# Designing a minibinder against a Ktedonobacter phosphopantetheine-binding protein

The surface covered by the binder is a hydrophobic patch, formed by two helical segments of the target and bordered by loops and charged side chains. The target is a phosphopantetheine-binding protein from Ktedonobacter, possibly just one domain of it, and the binder has 94 residues. All structures and binding outcomes here were computed, not measured.

Target sequence: MAKDSGQATVSSRVYEILRPYAEGIALTPETHLSDDLNIDSIELVEVGVALEKEFSNKRFTITGLKSCPTVQDLVKLVEQTVAAEQVQSV

Starting binder: SKRRYTEKEIQELLGIILRRIIDEVEPKLDEKGLEELEKANEAFEKNPKDYKKNAKDFEDALKKVGISEKDIKEIGLPPAKVVDELEAALKPSN

Modelled complex:
């Protein structure tokens, strides 16, 4: 349950994308994608694809995603990517 | 990978991975090197069911244009290894 029922936050949308990988593991800002969720390089590409579908017209490089060890780091990367495109699009 | 994949999912995911590898290595390539990788990727796109051969051919093209095995490992997605991992997770029926 995010802040607004009419618009999901970037954070909540990223958490939903990660949820399938977190069966039985708490998703917190400090949760490690590789060490805690066991997300490997192939699954990280799948996460990137899901992010690109959720945040249309955004691109997430493999190395950019690998530079995000925690959920919080990934949320920050996505927030920064979305904010940059919003400025350009508007 | 922990989940199971259909052959169609393997084809689609490998196509995405090859494109992402091109994007990652493009700064290291001249125009001819990039054209060589694009040709290998086009061969995959024309016949994605032959993904084992196409992944091997693409990895060979990476080496031909000067992308080292170390560079490929830093990205973490060597095409031949990716195929092996995805096939290990292949769904046996549909």
């Amino acid at each position: 349950m995010a802040k607004d029922s009419g618009q999901a936050t970037v954070s909540s949308r990223v958490y939903e994308i990660l949820r399938p990988y977190a069966e039985g593991i708490a998703l917190t800002p400090e949760t490690h994608l590789s060490d805690d969720l066991n997300i490997d390089s192939i699954e990280l590409v799948e996460v990137g694809v899901a992010l690109e579908k959720e945040f249309s017209n955004k691109r997430f490089t493999i190395t950019g995603l690998k530079s995000c060890p925690t959920v919080q780091d990934l949320v920050k990367l996505v927030e920064q990517t979305v904010a940059a495109e919003q400025v350009q699009s508007v | 990978s922990k989940r199971r994949y259909t052959e169609k999912e393997i084809q689609e995911l490998l196509g995405i991975i090859l494109r992402r590898i091109i994007d990652e290595v493009e700064p290291k390539l001249d125009e001819k090197g990039l054209e060589e990788l694009e040709k290998a990727n086009e061969a995959f796109e024309k016949n994605p069911k032959d993904y084992k051969k196409n992944a091997k051919d693409f990895e060979d093209a990476l080496k031909k244009v000067g992308i080292s095995e170390k560079d490929i490992k830093e990205i973490g997605l060597p095409p031949a290894k990716v195929v092996d991992e995805l096939e290990a997770a292949l769904k046996p029926s549909n």

At the start, the binder's first helix lay across the target's Val45, Glu46, Val49 and Ile62. Its fourth helix met the target's Ile62 and Lys66, and its fifth covered the target's Ile42. Below, residues belong to the binder unless assigned to the target.

## Step 1: S1D/I16P

The S1D/I16P variant ranked lower than the starting design. Ser1 had only grazed the target's Glu43, and Asp1 made no steady contact. Ile16 had packed against the target's Val49, which Pro16 hardly reached. Proline also disrupts helical hydrogen bonding, making it the likelier culprit.

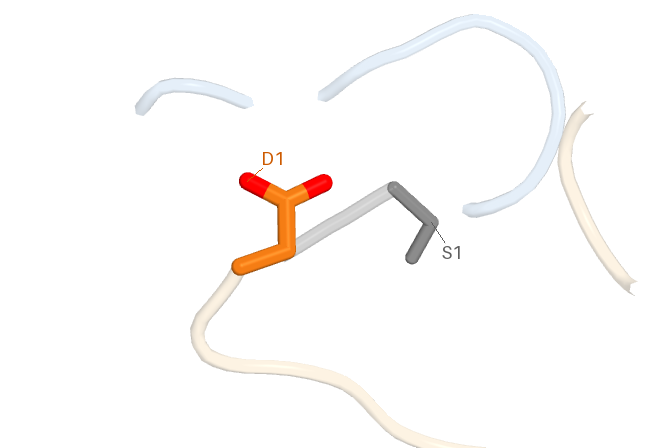
S1D, with the old binder laid onto the new pose, the old side chain gray, the new one orange, and no target residue (blue in these close-ups) near enough to draw. Each close-up shows one of several predicted models, with close polar atoms joined by dashes; the text follows the consensus of the predictions, so the two can differ.

## Step 2: R3Q/E24R

The calculation strongly disfavored R3Q/E24R. Arg3 had formed a salt bridge with the target's Glu46, while Glu24 had hydrogen-bonded to the backbone of the target's Ile62 and Thr63. Glutamine lacks the charge for the first role, and arginine cannot accept hydrogen bonds from backbone amides. The variant could not be placed reliably, so its contacts are unknown.

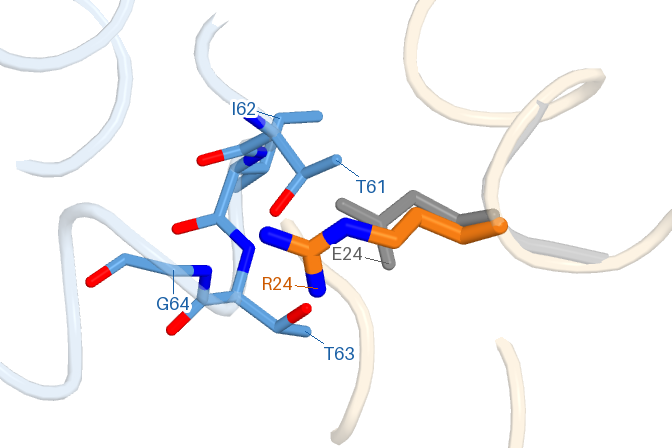
E24R, laid onto the earlier design's pose, beside target Thr61, Ile62 and Thr63.

## Step 3: L13F/I17R

L13F/I17R was predicted to be very harmful. Leu13 had rested against the target's Glu46, and Ile17 against its Val45. Again no trustworthy pose emerged. A charged arginine plausibly suits the hydrophobic patch poorly, although the bulkier phenylalanine may share the blame.

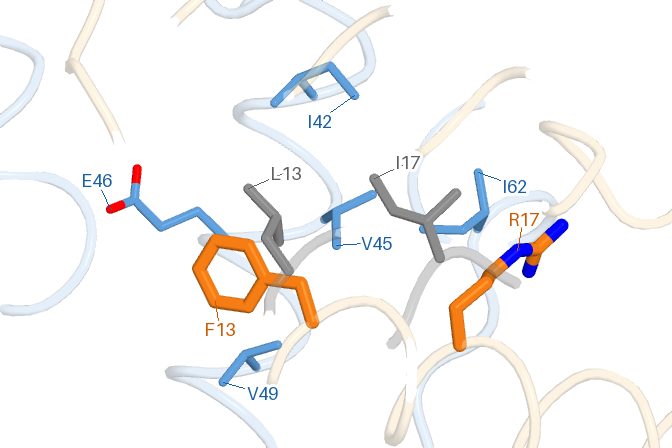
L13F/I17R near target Ile42, Val45, Glu46 and Val49.

## Step 4: E26A/E85Q

With E26A/E85Q the design ranked higher, becoming the best design so far. Position 26 made no steady target contact before or after. Gln85 kept the glutamate's packing on the target's Ile42 and added a hydrogen bond to its Asp40; Lys2 also gained packing on its Glu43. Replacing an acid with an amide beside an aspartate probably eased repulsion, though the two mutations were not separated.

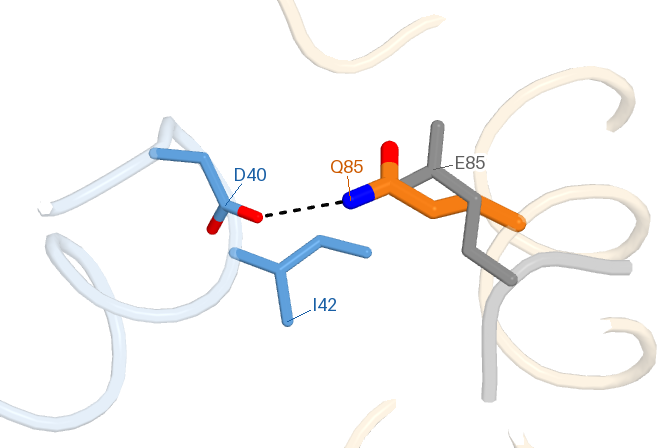
E85Q beside target Asp40 and Ile42.

## Step 5: L13K/L86M

L13K/L86M ranked far lower than the best design so far. Leu13 had packed on the target's Ile42 and Glu46; Lys13 kept the former and made a salt bridge with the latter. Met86, like Leu86, touched the target's Ile42. Meanwhile, Lys2 lost its hold on the target's Asn38 and Glu43. The new salt bridge may not have repaid the cost of bringing a charge onto the hydrophobic patch.

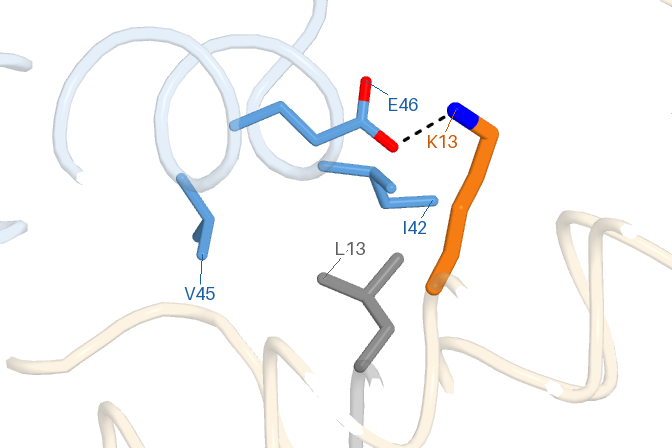
L13K among target Ile42, Val45 and Glu46.

## Step 6: R20Y/I75W

The aromatic pair R20Y/I75W was disfavored. Tyr20 packed on the target's Val45, Gly48 and Ile62 and hydrogen-bonded to nearby backbone, but gave up Arg20's salt bridge with the target's Glu52. Trp75 stayed on the target's Ile62 and added a backbone hydrogen bond to its Ser41. Broader contact apparently did not offset the lost charge pairing or the added bulk.

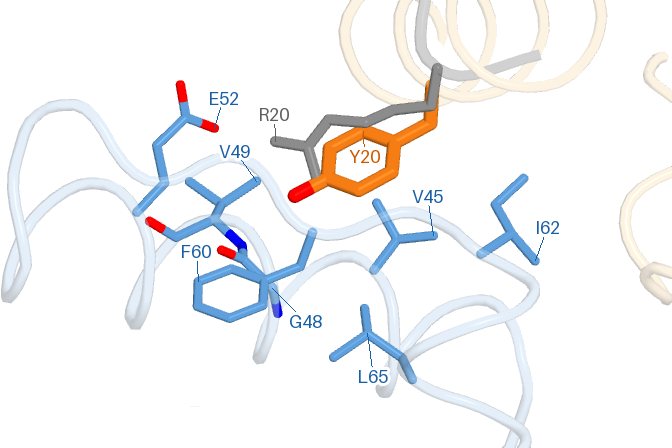
R20Y near target Val45, Gly48, Val49, Glu52 and Ile62.

## Step 7: I16W/Q85E

I16W/Q85E was predicted to be harmful. Where Ile16 had touched only the target's Val49, Trp16 spread from its Val45 to its Ile62 and hydrogen-bonded to its Glu52. Glu85, however, lost the bond to the target's Asp40, and Lys2 and Leu13 lost contacts too. The restored acid could explain the decline, leaving the tryptophan's own effect uncertain.

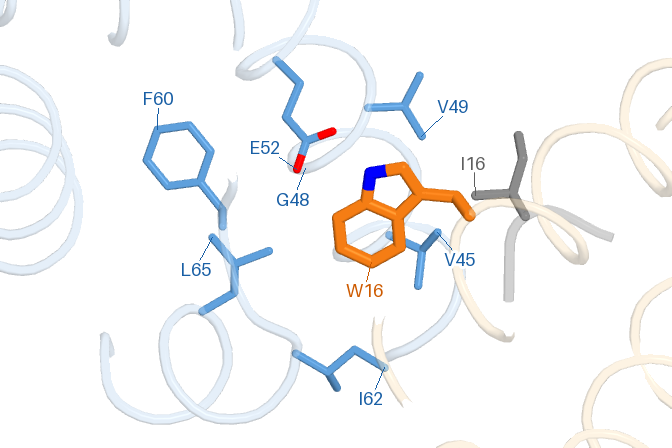
I16W against target Val45, Gly48, Val49, Glu52 and Ile62.

## Step 8: R4L/G76I

The calculation favored R4L/G76I, and it became the best design so far. Neither Arg4 nor Leu4 steadily touched the target. Gly76 had merely brushed the surface, whereas Ile76 packed on the target's Ser41, Ile42 and Ile62, partly displacing Leu77. Ile17 also gained the target's Ile42, and Ile75 its Thr63. A branched hydrophobic side chain filling this space seems the likelier source of the gain.

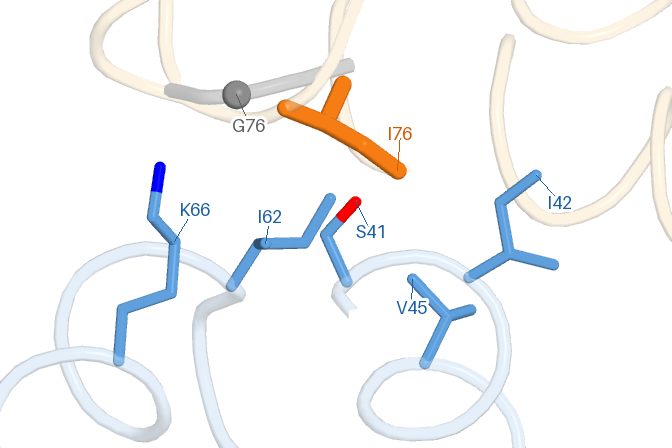
G76I among target Ser41, Ile42, Val45, Ile62 and Lys66.

## Step 9: L13F/I76G

L13F/I76G ranked much lower. Phe13 added the target's Val45 to leucine's contacts, but Gly76 surrendered isoleucine's packing, and Gln85 lost its bond to the target's Asp40. Leu77 moved onto the target's Ser41 and Val45, apparently a poor substitute for Ile76.

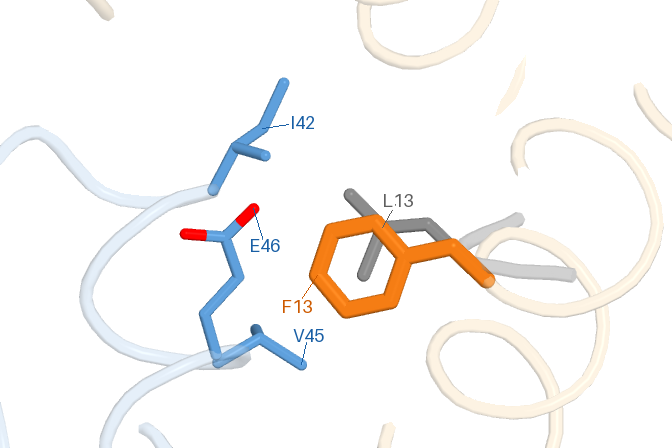
L13F beside target Ile42, Val45 and Glu46.

## Step 10: L13F/L86F

A large penalty was predicted for L13F/L86F. Phe13 kept contact with the target's Glu46 but lost its Ile42, which Phe86 touched as Leu86 had. Ile17 also slipped off the target's Ile42, despite Ile76 being retained. The larger rings may have disturbed the fit around that side chain.

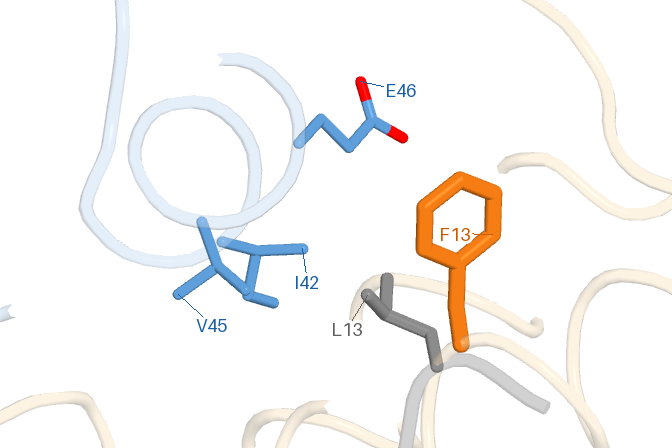
L13F near target Ile42, Val45 and Glu46.

## Step 11: E24D/I76G

E24D/I76G was heavily disfavored. The shorter Asp24 preserved the hydrogen bonds to the target's Ile62 and Thr63 but no longer packed on its Thr61. Gly76 traded side-chain packing for a backbone hydrogen bond to the target's Ser41. With both positions changed, aspartate's own cost remained unclear.

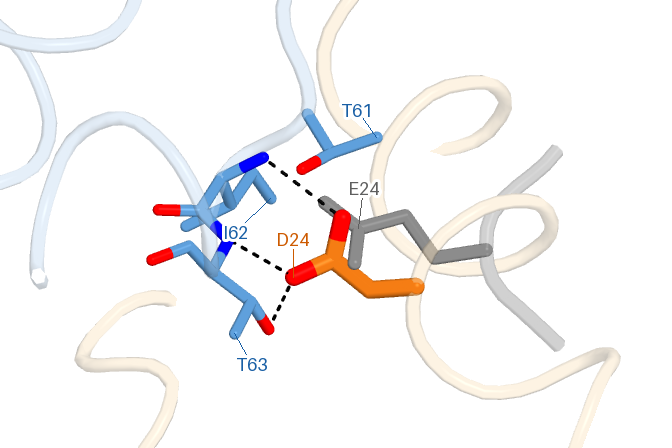
E24D beside target Thr61, Ile62 and Thr63.

## Step 12: R20A/I76G

Combining R20A with I76G was predicted to be very harmful. Ala20 still touched the target's Ile62 but could not form a salt bridge with its Glu52, and Gly76 scarcely met the surface. Losing a charge pair and hydrophobic packing together probably compounded the damage.

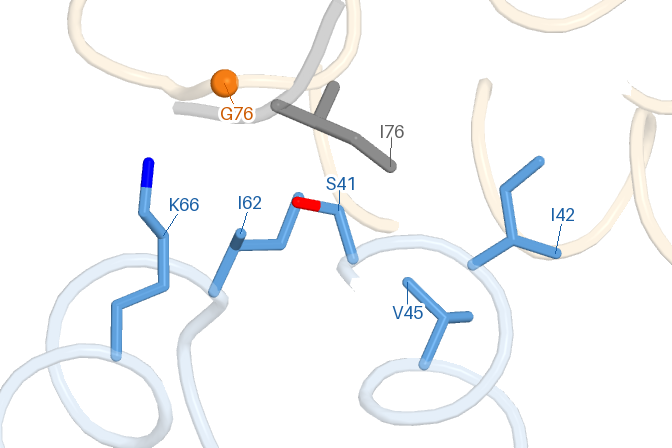
I76G near target Ser41, Ile42, Ile62 and Lys66.

## Step 13: V25F/I76G

The V25F/I76G design ranked lower. Position 25 had no steady target contact with either side chain, while Gly76 again gave up the packing on the target's Ser41, Ile42 and Ile62. This supports a role for Ile76, although an indirect effect of Phe25 cannot be excluded.

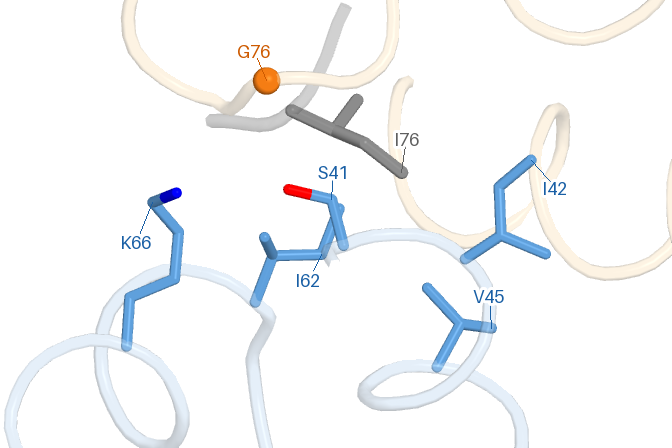
I76G beside target Ser41, Ile42, Val45 and Ile62.

## Step 14: R3K/K73E

R3K/K73E was predicted to be harmless, but brought no gain and was not kept. Lys3 maintained the salt bridge with the target's Glu46, suggesting that either basic residue serves there. Position 73 only skimmed the target's Lys66 before and after, which may explain why reversing its charge was tolerated.

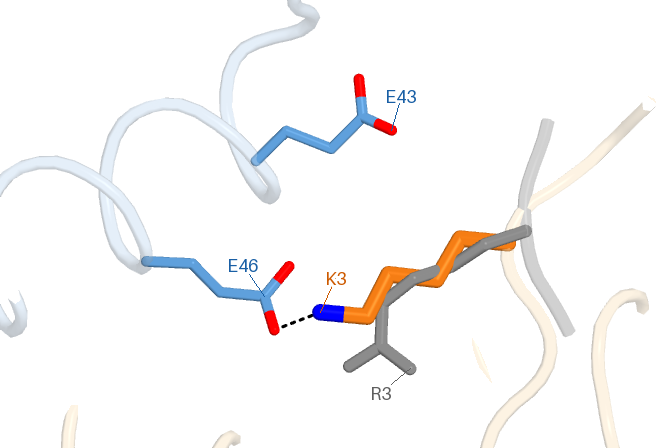
R3K beside target Glu43 and Glu46.

## Step 15: I75L/L86M

The calculation strongly disfavored I75L/L86M. Ile75 had packed on the target's Ile62 and Thr63, with a backbone hydrogen bond to its Lys66; Leu75 held none of these. Met86 remained on the target's Ile42. Leucine matches isoleucine in size but branches differently, so shape may matter here, though L86M also appeared in the poorly ranked step 5.

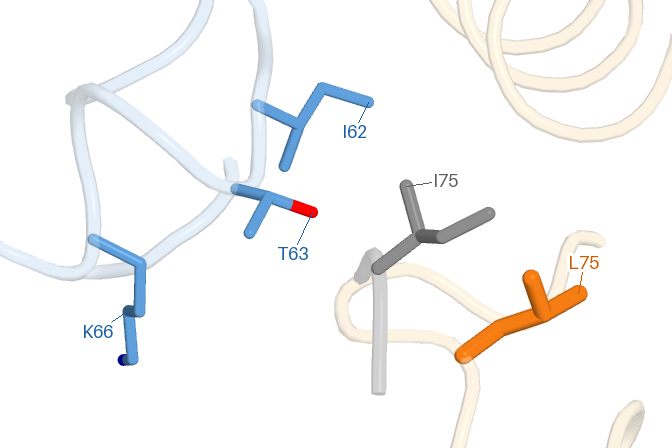
I75L near target Ile62, Thr63 and Lys66.

## Step 16: E24T/A26E

E24T/A26E ranked far lower. Thr24 lost all of glutamate's contacts with the target's Thr61, Ile62 and Thr63, and only grazed its Arg59. Position 26 still had no steady contact. Short, uncharged threonine probably could not replace a carboxylate reaching toward the target's backbone.

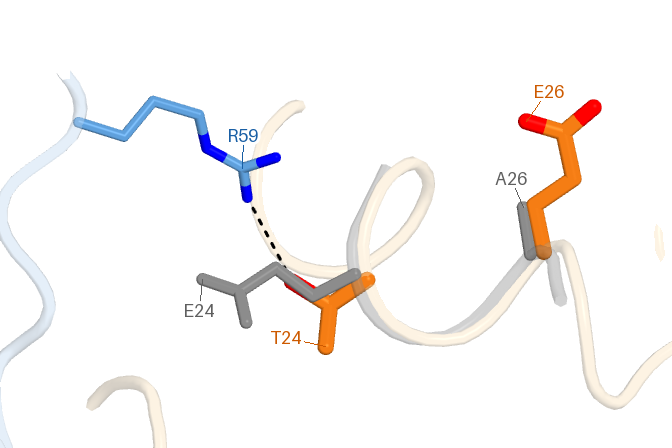
E24T/A26E, with the old binder laid onto the new pose, near target Arg59.

## Step 17: K2S/L86Y

For K2S/L86Y, the predicted harm was large. Lys2 had formed salt bridges with the target's Asp40 and Glu43 and hydrogen-bonded to the backbone of its Asn38; Ser2 made no steady contact. Tyr86 stayed on the target's Ile42, but Ile17 left it. Either the lost charge or the bulkier ring could be responsible.

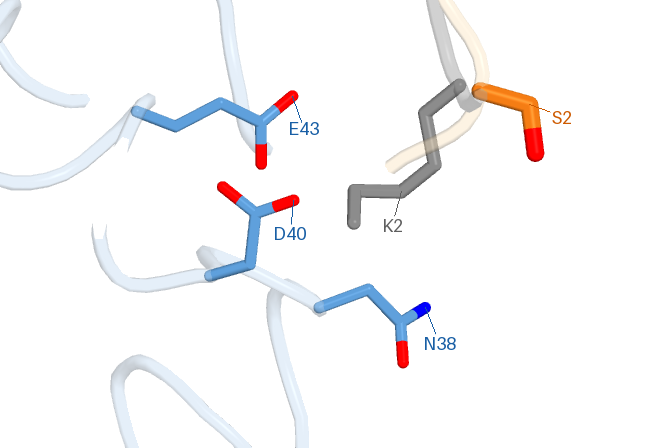
K2S near target Asn38, Asp40 and Glu43.

## Step 18: R3A/I75V

R3A/I75V was sharply disfavored. Ala3 lost the salt bridge with the target's Glu46, and the smaller Val75 barely reached its Ile62, Thr63 and Lys66. Neighboring Ile76 also came off the target's Ile62. Both truncations plausibly contributed.

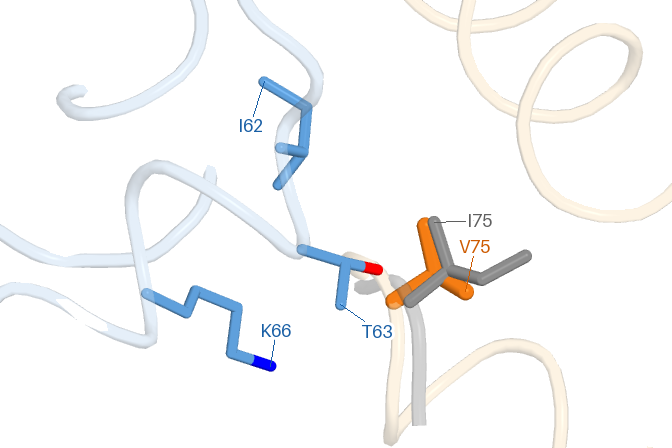
I75V near target Ile62, Thr63 and Lys66.

## What the target wants from a binder

The best design overall came from step 8 and carried R4L/E26A/G76I/E85Q. It ranked far higher than the start, with a confidently predicted interface.

Final binder: SKRLYTEKEIQELLGIILRRIIDEVAPKLDEKGLEELEKANEAFEKNPKDYKKNAKDFEDALKKVGISEKDIKEIILPPAKVVDQLEAALKPSN

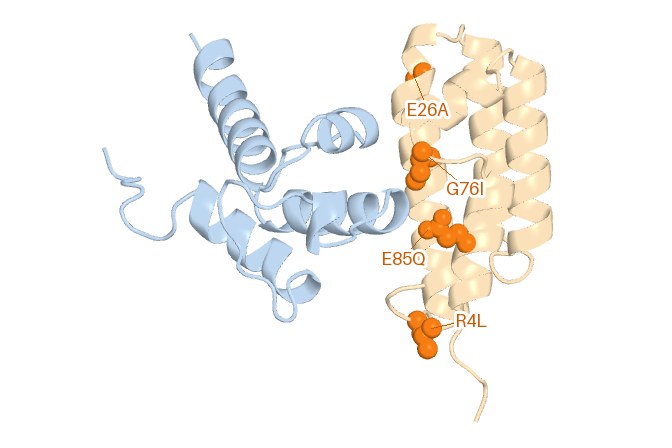
The final complex, with the target pale blue, the binder pale orange and side chains that differ from the start as orange spheres.

Mutations came in pairs, so preferences at single positions are inferences. The predictions favor closely fitted aliphatic side chains over the hydrophobic patch. Leu13, Ile17, Ile76, Val82 and Leu86 surrounded the target's Ile42, Ile16 covered its Val49, and Ile75 and Ile76 shared its Ile62.

Around the rim, they favor complementary polar groups: Lys2 for the target's Asp40 and Glu43, arginine or lysine at position 3 and Tyr5 for its Glu46, and Arg20 for its Glu52. Asp23 paired with the target's Arg59, Glu24 bonded to the backbone of its Ile62 and Thr63, and neutral Gln85 suited its Asp40.

The predictions argue against proline in the first helix, charges at positions 13 and 17, an acid at 85, glycine at 76, and replacing Glu24, Ile75 or Leu86. They also discourage removing the rim's positive charges or adding aromatic bulk simply to touch more of the target.